The starting design was an 81-residue minibinder that laid its first and third helices against an HPF/RaiA family ribosome-associated protein from Bacteroidota.

Target sequence: MKIQFNTDKTIIGDERHEDFFTSQIATELDRFQSHISRIEAHLSDENGKKKGIGDMRCLLEARIEGKQPIAVSFQANTMEQAVSGALEKLKASLNTIIGHMQNH

Starting binder sequence: MKHLKLEGLSEEAYDVMEDFYYIAKMVFDRYGIEATDKRLKKIMKAAVKAWKKQEKEKGFDPHIFLYLQGGEIRKEVKRLQ

Predicted starting complex, target first:
Amino acid sequence: MKIQFNTDKTIIGDERHEDFFTSQIATELDRFQSHISRIEAHLSDENGKKKGIGDMRCLLEARIEGKQPIAVSFQANTMEQAVSGALEKLKASLNTIIGHMQNH
Amino acid sequence: MKHLKLEGLSEEAYDVMEDFYYIAKMVFDRYGIEATDKRLKKIMKAAVKAWKKQEKEKGFDPHIFLYLQGGEIRKEVKRLQ
């Protein structure tokens, strides 16, 4: 399973944040790795930082072998919350879509 | 997404359409297609229409709906290339 992590130009990102989120994504999606060839993650700041409140959005796209990609989006106040929420949505969608294919 | 004036949506439907909106923008950007309001409104209106029709059907699942609408974005991208 290959993971690509992208941040919006307006987010002050460094290798520690990328490594942290990449490790989280790999760990949380490990049970699906036989189905997933690639994860693409996008983290962006929706409104800029006015008055110290961030408005982050994480988009996750999972490329499934032989199927069209599954994509989700989640908005939260922090990068960590946006990534975690998007992962929960993606896991729910994976359970549904993979379960649907298996129960054909 | 509010500027597209998508009306008549339940809270659940609105949340799903908001996810779809941002997914559509990401896919357009990936393929070098300008995500104009006209292009976004076209696919968003079709998705709203599909949601209103399908939400009444037995076994309706928003995860399946969103997945299938992802295919409609990619179909539109292919048409625009």

Helix 1 crossed the target's strands through Tyr22, Ile23 and Met26, flanked by salt bridges from Asp19 and Arg30. On helix 3, His63 and Ile64 met a target helix, Tyr67 lay against a target loop, and Arg74 added another salt bridge. All structures and binding effects here were computed and would need confirming by experiment. Each candidate was built on, and compared with, the best design so far, called the incumbent.

## Candidate 1

The mutations were p.Asp19Asn, p.Arg30Ile and p.Leu68Phe. Asp19 had paired with target Lys89 and Arg30 with target Glu40 and Glu61, while Leu68 grazed target Gln68. The modelled interaction became much weaker. Asn19 hydrogen-bonded to target Lys89 and Ile30 met target His42, probably poor substitutes for the salt bridges.

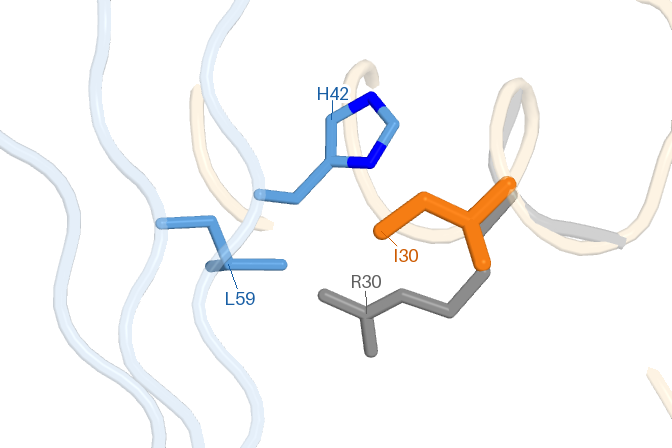
The p.Arg30Ile site near target His42 and Leu59, with the old side chain overlaid in gray, the new one orange and target residues blue. Here and below, any dashes link polar atoms that lie close in one sampled model; the text follows the consensus of the predictions, so the two can differ.

## Candidate 2

Here p.Leu66Val accompanied p.Tyr67Lys. Leu66 had only brushed target Ala71, whereas Tyr67 hydrogen-bonded to the target's Gln68 backbone and rested against its Pro69, Ile70 and Ile97. The predicted effect was strongly negative. The binder could not be placed reliably, so the lost aromatic ring was only a possible cause.

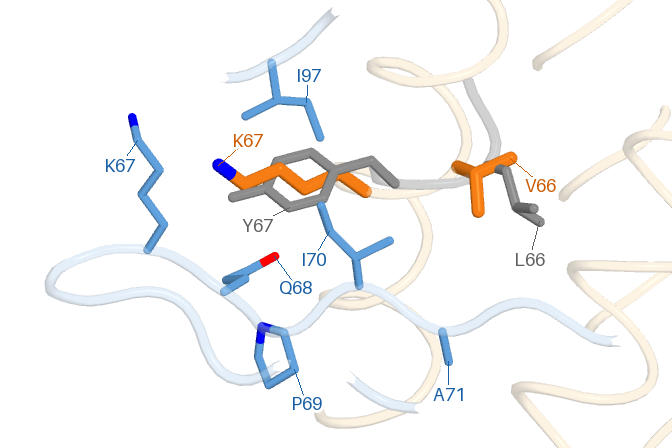
Mutations p.Tyr67Lys and p.Leu66Val with target Gln68, Ile70, Ala71 and Ile97.

## Candidate 3

Two tyrosines were replaced through p.Tyr22Leu and p.Tyr67Gln. The first had contacted target Glu46 and Arg57, the second the target's Gln68 loop. This was predicted to diminish binding greatly. Leu22 touched target Arg57 and Leu59 but lost the Glu46 hydrogen bond. Gln67 still bonded to the loop's backbone, hinting that ring packing also mattered.

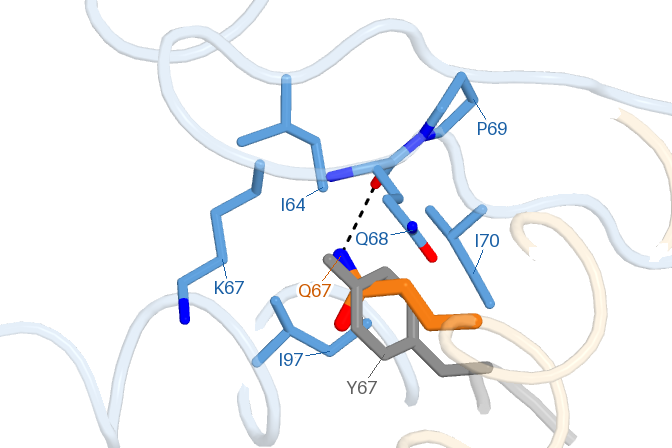
Mutation p.Tyr67Gln beside target Gln68, Ile70 and Ile97.

## Candidate 4

This candidate combined p.Gly8Asn and p.Gly59Asn in loops with p.Tyr31Glu in helix 1, all at positions lacking consistent target contact. The predicted effect was positive, and all three entered the incumbent. The new side chains also stayed off the target. Binder Ile23 gained contact with target Leu59, but the interface offered no clear explanation.

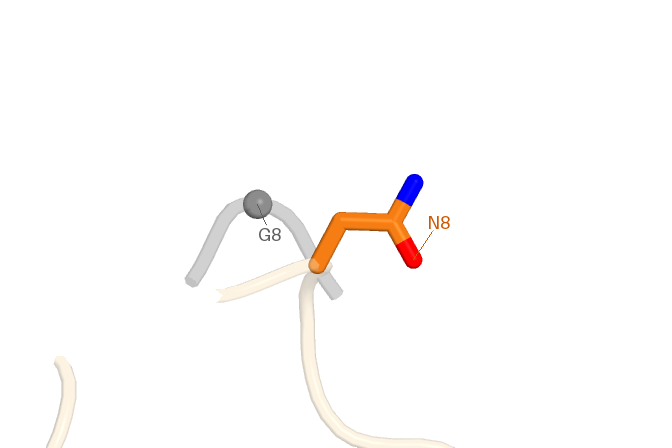
Mutation p.Gly8Asn, with no target residue near enough to draw.

## Candidate 5

Mutations p.Glu18Trp, p.Asp61Ile and p.Gly71Asn altered residues that had skimmed target Arg57, Thr96 and Gln68, respectively. The modelled interaction weakened sharply. Trp18 reached target Lys49 and Asn71 met target Gln68, while Ile61 made no lasting contact and binder His63 left target Ala92. Losing two acidic groups may have outweighed the added packing.

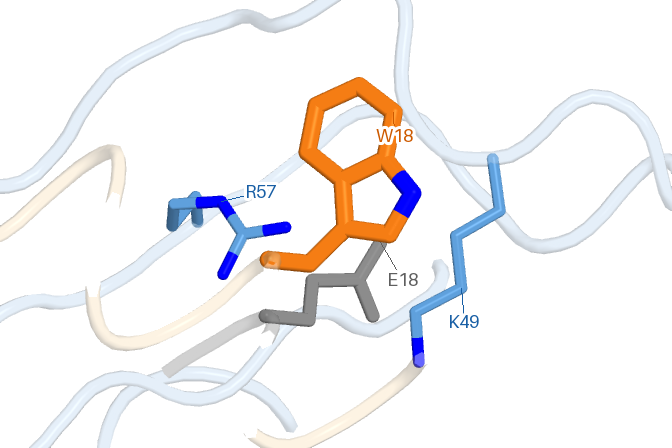
Mutation p.Glu18Trp near target Lys49 and Arg57.

## Candidate 6

Next came p.Ile23Ser, p.Ile64Glu and p.Gly71Asp. Ile23 had nestled against target Leu59, Ala71 and Val72, Ile64 had touched target Thr96, and Gly71 had grazed target Gln68. The set was predicted to diminish binding substantially. Glu64 met target His100 and Asp71 hydrogen-bonded to target Gln68, but Ser23 scarcely reached the surface and binder Arg74 lost its salt bridge. Making two nonpolar contacts polar was a plausible cause.

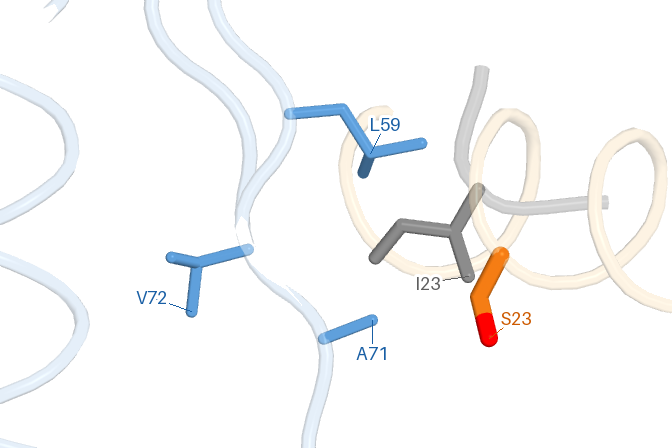
Mutation p.Ile23Ser facing target Leu59, Ala71 and Val72.

## Candidate 7

Together, p.Asp19Ser, p.Asp61Glu and p.Tyr67Trp changed the partner of target Lys89, a loop residue near target Thr96, and the ring on the target's Gln68 loop. The predicted effect was negative. Trp67 kept extensive loop contacts and binder Glu61 stayed peripheral, but Ser19 could form no salt bridge, which may have contributed.

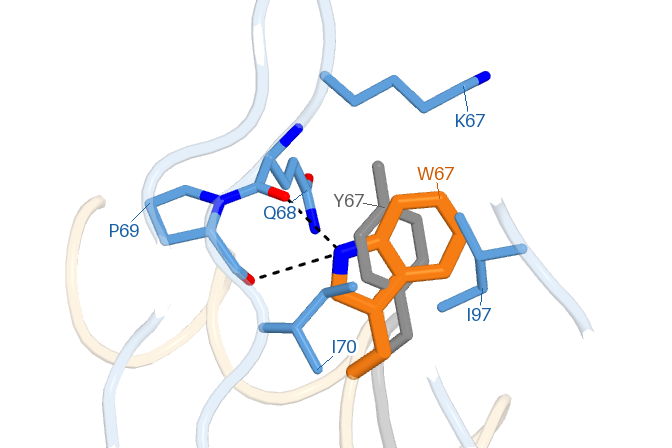
Mutation p.Tyr67Trp with target Lys67, Gln68, Pro69, Ile70 and Ile97.

## Candidate 8

In helix 3, p.Ile64Ala and p.Leu66Lys replaced residues that had leaned on target Thr96 and brushed target Ala71, respectively. A much weaker modelled interaction followed. Ala64 only just reached target Ile97, and Lys66 sat near target Lys89, suggesting lost packing compounded by repulsion between positive charges.

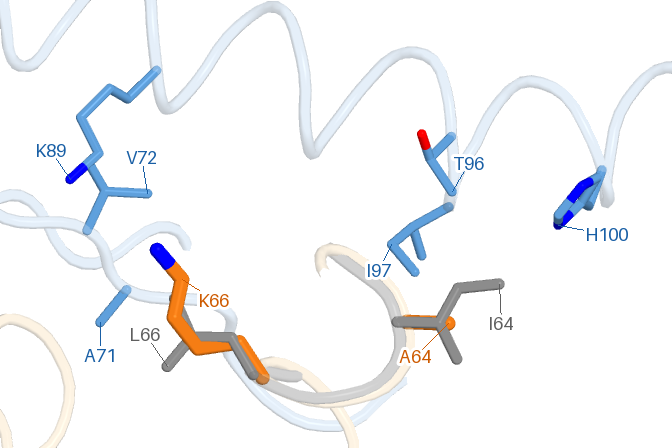
Mutations p.Ile64Ala and p.Leu66Lys near target Ala71, Lys89, Thr96 and Ile97.

## Candidate 9

The pair p.Asp19Tyr and p.Tyr67Thr changed the residues that had held target Lys89 and the target's Gln68 loop. The predicted effect was severely negative. No dependable bound arrangement emerged, perhaps because each binding helix had lost an anchor.

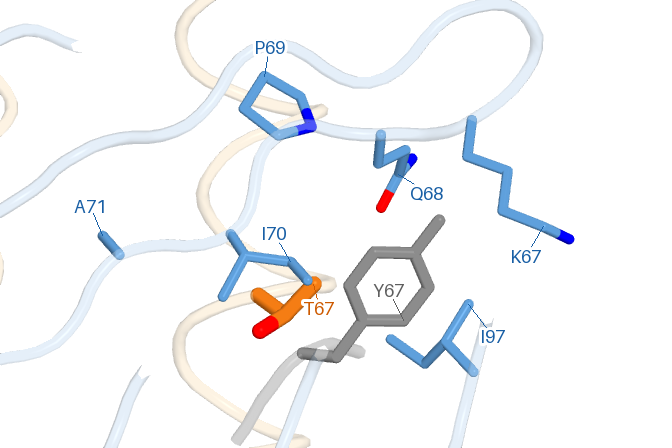
Mutation p.Tyr67Thr with target Gln68, Pro69, Ile70 and Ile97.

## Candidate 10

Both p.Tyr22Glu and p.Phe28Met lay in helix 1. Tyr22 had hydrogen-bonded to target Glu46 and rested on target Arg57, while Phe28 had no regular target partner. The pair was predicted to boost binding and was carried forward. Glu22 formed a salt bridge with target Arg57, possibly offsetting its proximity to the acidic Glu46. Met28 remained outside the interface, and neither mutation could be credited alone.

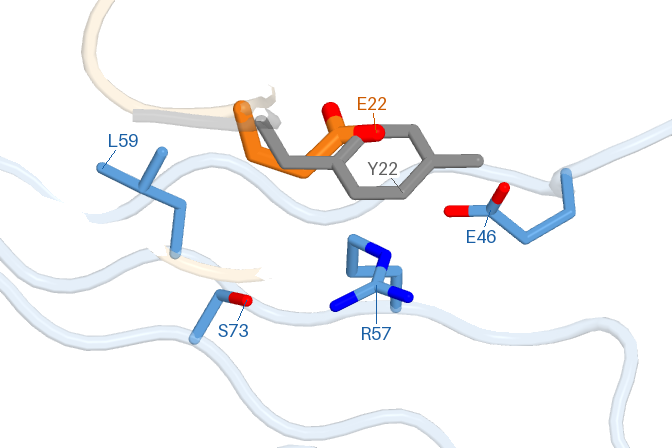
Mutation p.Tyr22Glu among target Glu46, Arg57, Leu59 and Ser73.

## Candidate 11

This candidate carried p.Glu22Asp, p.Asp61Gln and p.Tyr67Trp. The old residues had, in order, paired with target Arg57, skimmed target Thr96 and gripped the target's Gln68 loop. The modelled interaction grew far weaker. Asp22 kept the bridge, Gln61 stayed marginal and Trp67 held the loop, so their contacts explained little. Binder His63 traded packing against target Ala92 and Thr96 for a hydrogen bond to the latter, possibly a poor exchange.

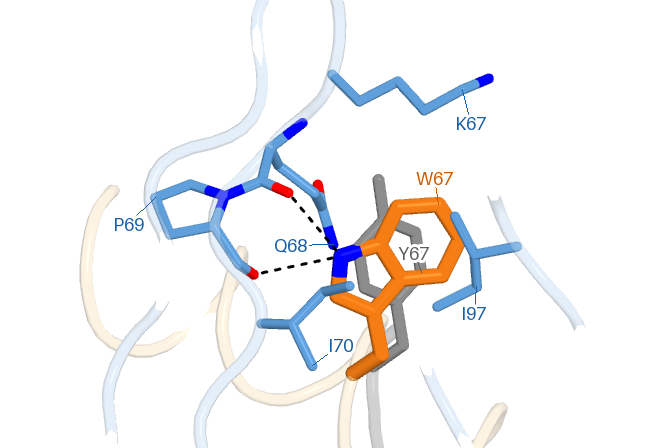
Mutation p.Tyr67Trp beside target Gln68, Pro69, Ile70 and Ile97.

## Candidate 12

Mutations p.Glu22Ile and p.Arg30Leu replaced the salt-bridge partners of target Arg57 and Glu61. They were predicted to diminish binding markedly. Ile22 still touched target Arg57 and Leu30 met target His42, while binder Asp19 lost hold of target Ser73. Nonpolar contact apparently could not replace charge pairing on these strands.

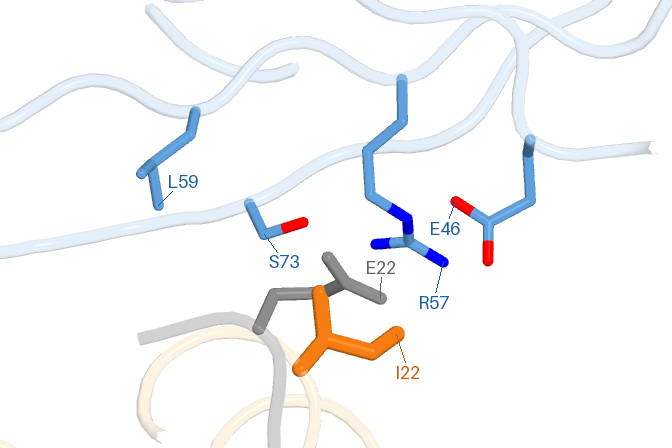
Mutation p.Glu22Ile near target Glu46, Arg57, Leu59 and Ser73.

## Candidate 13

With p.Glu22Tyr and p.Gln69Ile, the partner of target Arg57 reverted to tyrosine and a noncontacting helix 3 residue changed. Predicted binding was essentially unchanged, and the incumbent stayed. Tyr22 lay against target Arg57 and hydrogen-bonded to target Glu46, while Ile69 found no partner. Tyrosine and glutamate thus seemed comparable at position 22, raising the possibility that Met28 had contributed to the earlier gain.

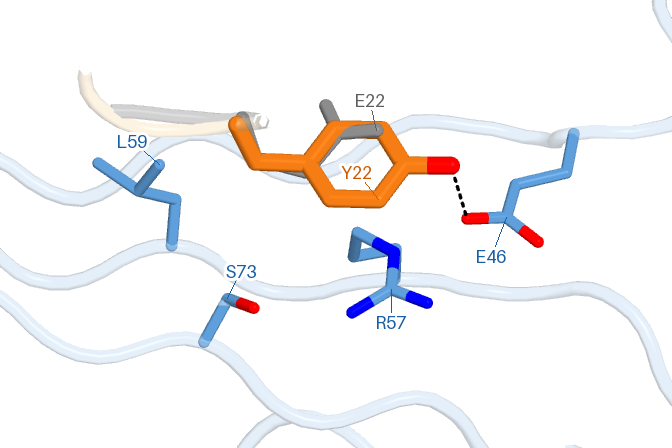
Mutation p.Glu22Tyr with target Glu46, Arg57, Leu59 and Ser73.

## Candidate 14

Helix 3 received p.Pro62Lys and p.Gly71Asp. Pro62 had made no persistent target contact, and Gly71 had hardly reached target Gln68. The modelled interaction got stronger, and both mutations joined the incumbent. Asp71 settled against target Gln68, while Lys62 stayed clear. Binder Asp19 gained a hydrogen bond to the target's Ser73 backbone, and binder Glu22 reached target Leu59. Better seating of the helices was one possible reason, although Asp71 had not rescued candidate 6.

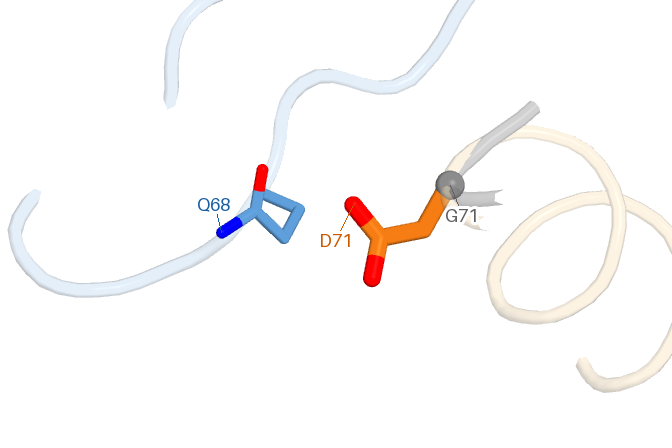
Mutation p.Gly71Asp next to target Gln68.

## Candidate 15

Here p.Lys2Glu came with p.Glu22Tyr and p.Arg30Pro. Lys2 had been a noncontacting loop residue, while Glu22 bridged to target Arg57 and Arg30 to target Glu40 and Glu61. A large negative effect was predicted. Tyr22 hydrogen-bonded to target Glu46 and Arg57, but neither Glu2 nor Pro30 engaged the target. Since tyrosine had been tolerated before, suspicion fell on proline, which removed the Arg30 bridges and may have distorted helix 1.

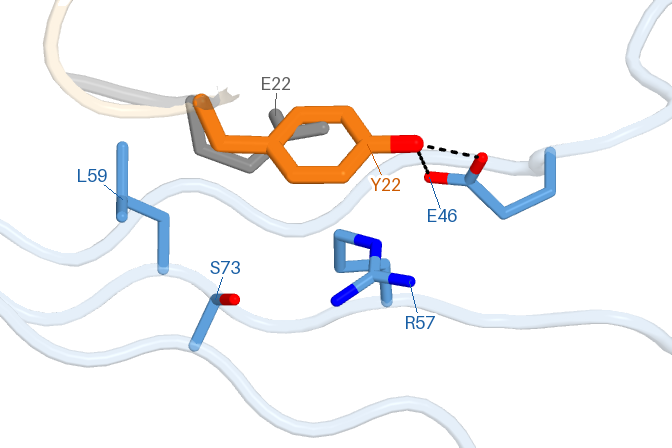
Mutation p.Glu22Tyr facing target Glu46, Arg57, Leu59 and Ser73.

## Candidate 16

The mutations were p.Glu18Leu and p.Arg74Ile. In the incumbent, Glu18 paired with target Arg57, and Arg74 paired with target Glu61 while touching target Pro69. The modelled interaction became weaker. Leu18 and Ile74 made only glancing contacts, so the missing salt bridges were the likely cause.

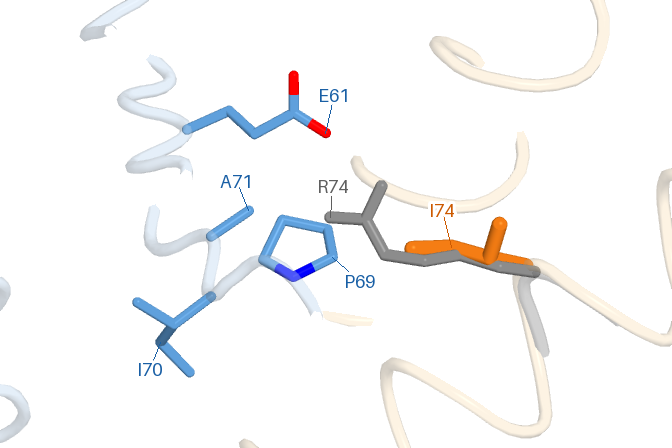
Mutation p.Arg74Ile near target Glu61, Pro69, Ile70 and Ala71.

## Candidate 17

Mutation p.Tyr67Phe removed the hydroxyl from the ring bonded to the target's Gln68 backbone, and p.Arg74Glu reversed the charge facing target Glu61. The combination was predicted to diminish binding steeply. Phe67 still fitted against the target's loop and Ile97 but lacked the hydrogen bond, and Glu74 lost touch with the target. Either loss could have been responsible.

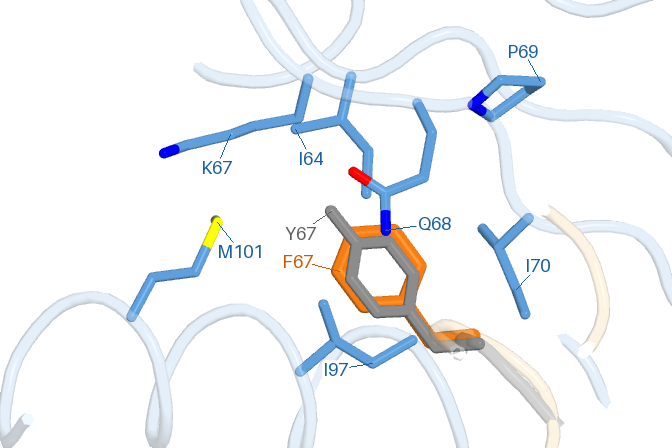
Mutation p.Tyr67Phe among target Ile64, Gln68, Pro69, Ile70 and Ile97.

## The resulting design and its lessons

Candidate 14 was the best overall, with a modelled interaction far stronger than that of the start. It carried p.Gly8Asn, p.Tyr22Glu, p.Phe28Met, p.Tyr31Glu, p.Gly59Asn, p.Pro62Lys and p.Gly71Asp, and its interface was predicted with confidence.

Final binder sequence: MKHLKLENLSEEAYDVMEDFYEIAKMVMDREGIEATDKRLKKIMKAAVKAWKKQEKEKNFDKHIFLYLQGDEIRKEVKRLQ

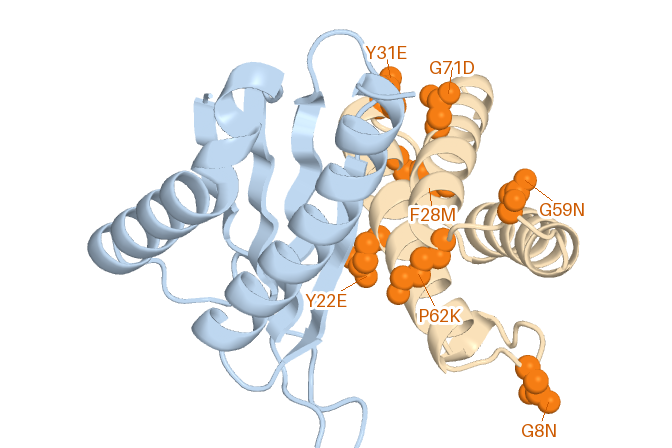
The final complex, with the target pale blue, the binder pale orange and side chains differing from the start as orange spheres.

Mutations always came in groups, so preferences at single positions remained inferences. On helix 1, the predictions favored a nonpolar center, with Ile23 and Met26 over target Ala71 and Leu59, surrounded by complementary charges. Binder Asp15 and Asp19 paired with target Lys89, Glu18 and Glu22 with target Arg57, and Arg30 with target Glu40 and Glu61. Tyrosine also appeared acceptable at position 22.

On helix 3, they favored His63 and a bulky nonpolar residue at 64 against the target helix, tyrosine at 67 for both packing and hydrogen bonding to the target loop, and Arg74 opposite target Glu61. Aspartate fitted at 71 when those anchors were kept. The predictions argued against trading salt bridges for neutral side chains, making Ile23 or Ile64 small or polar, replacing Tyr67, putting proline at 30, or placing a positive charge beside target Lys89.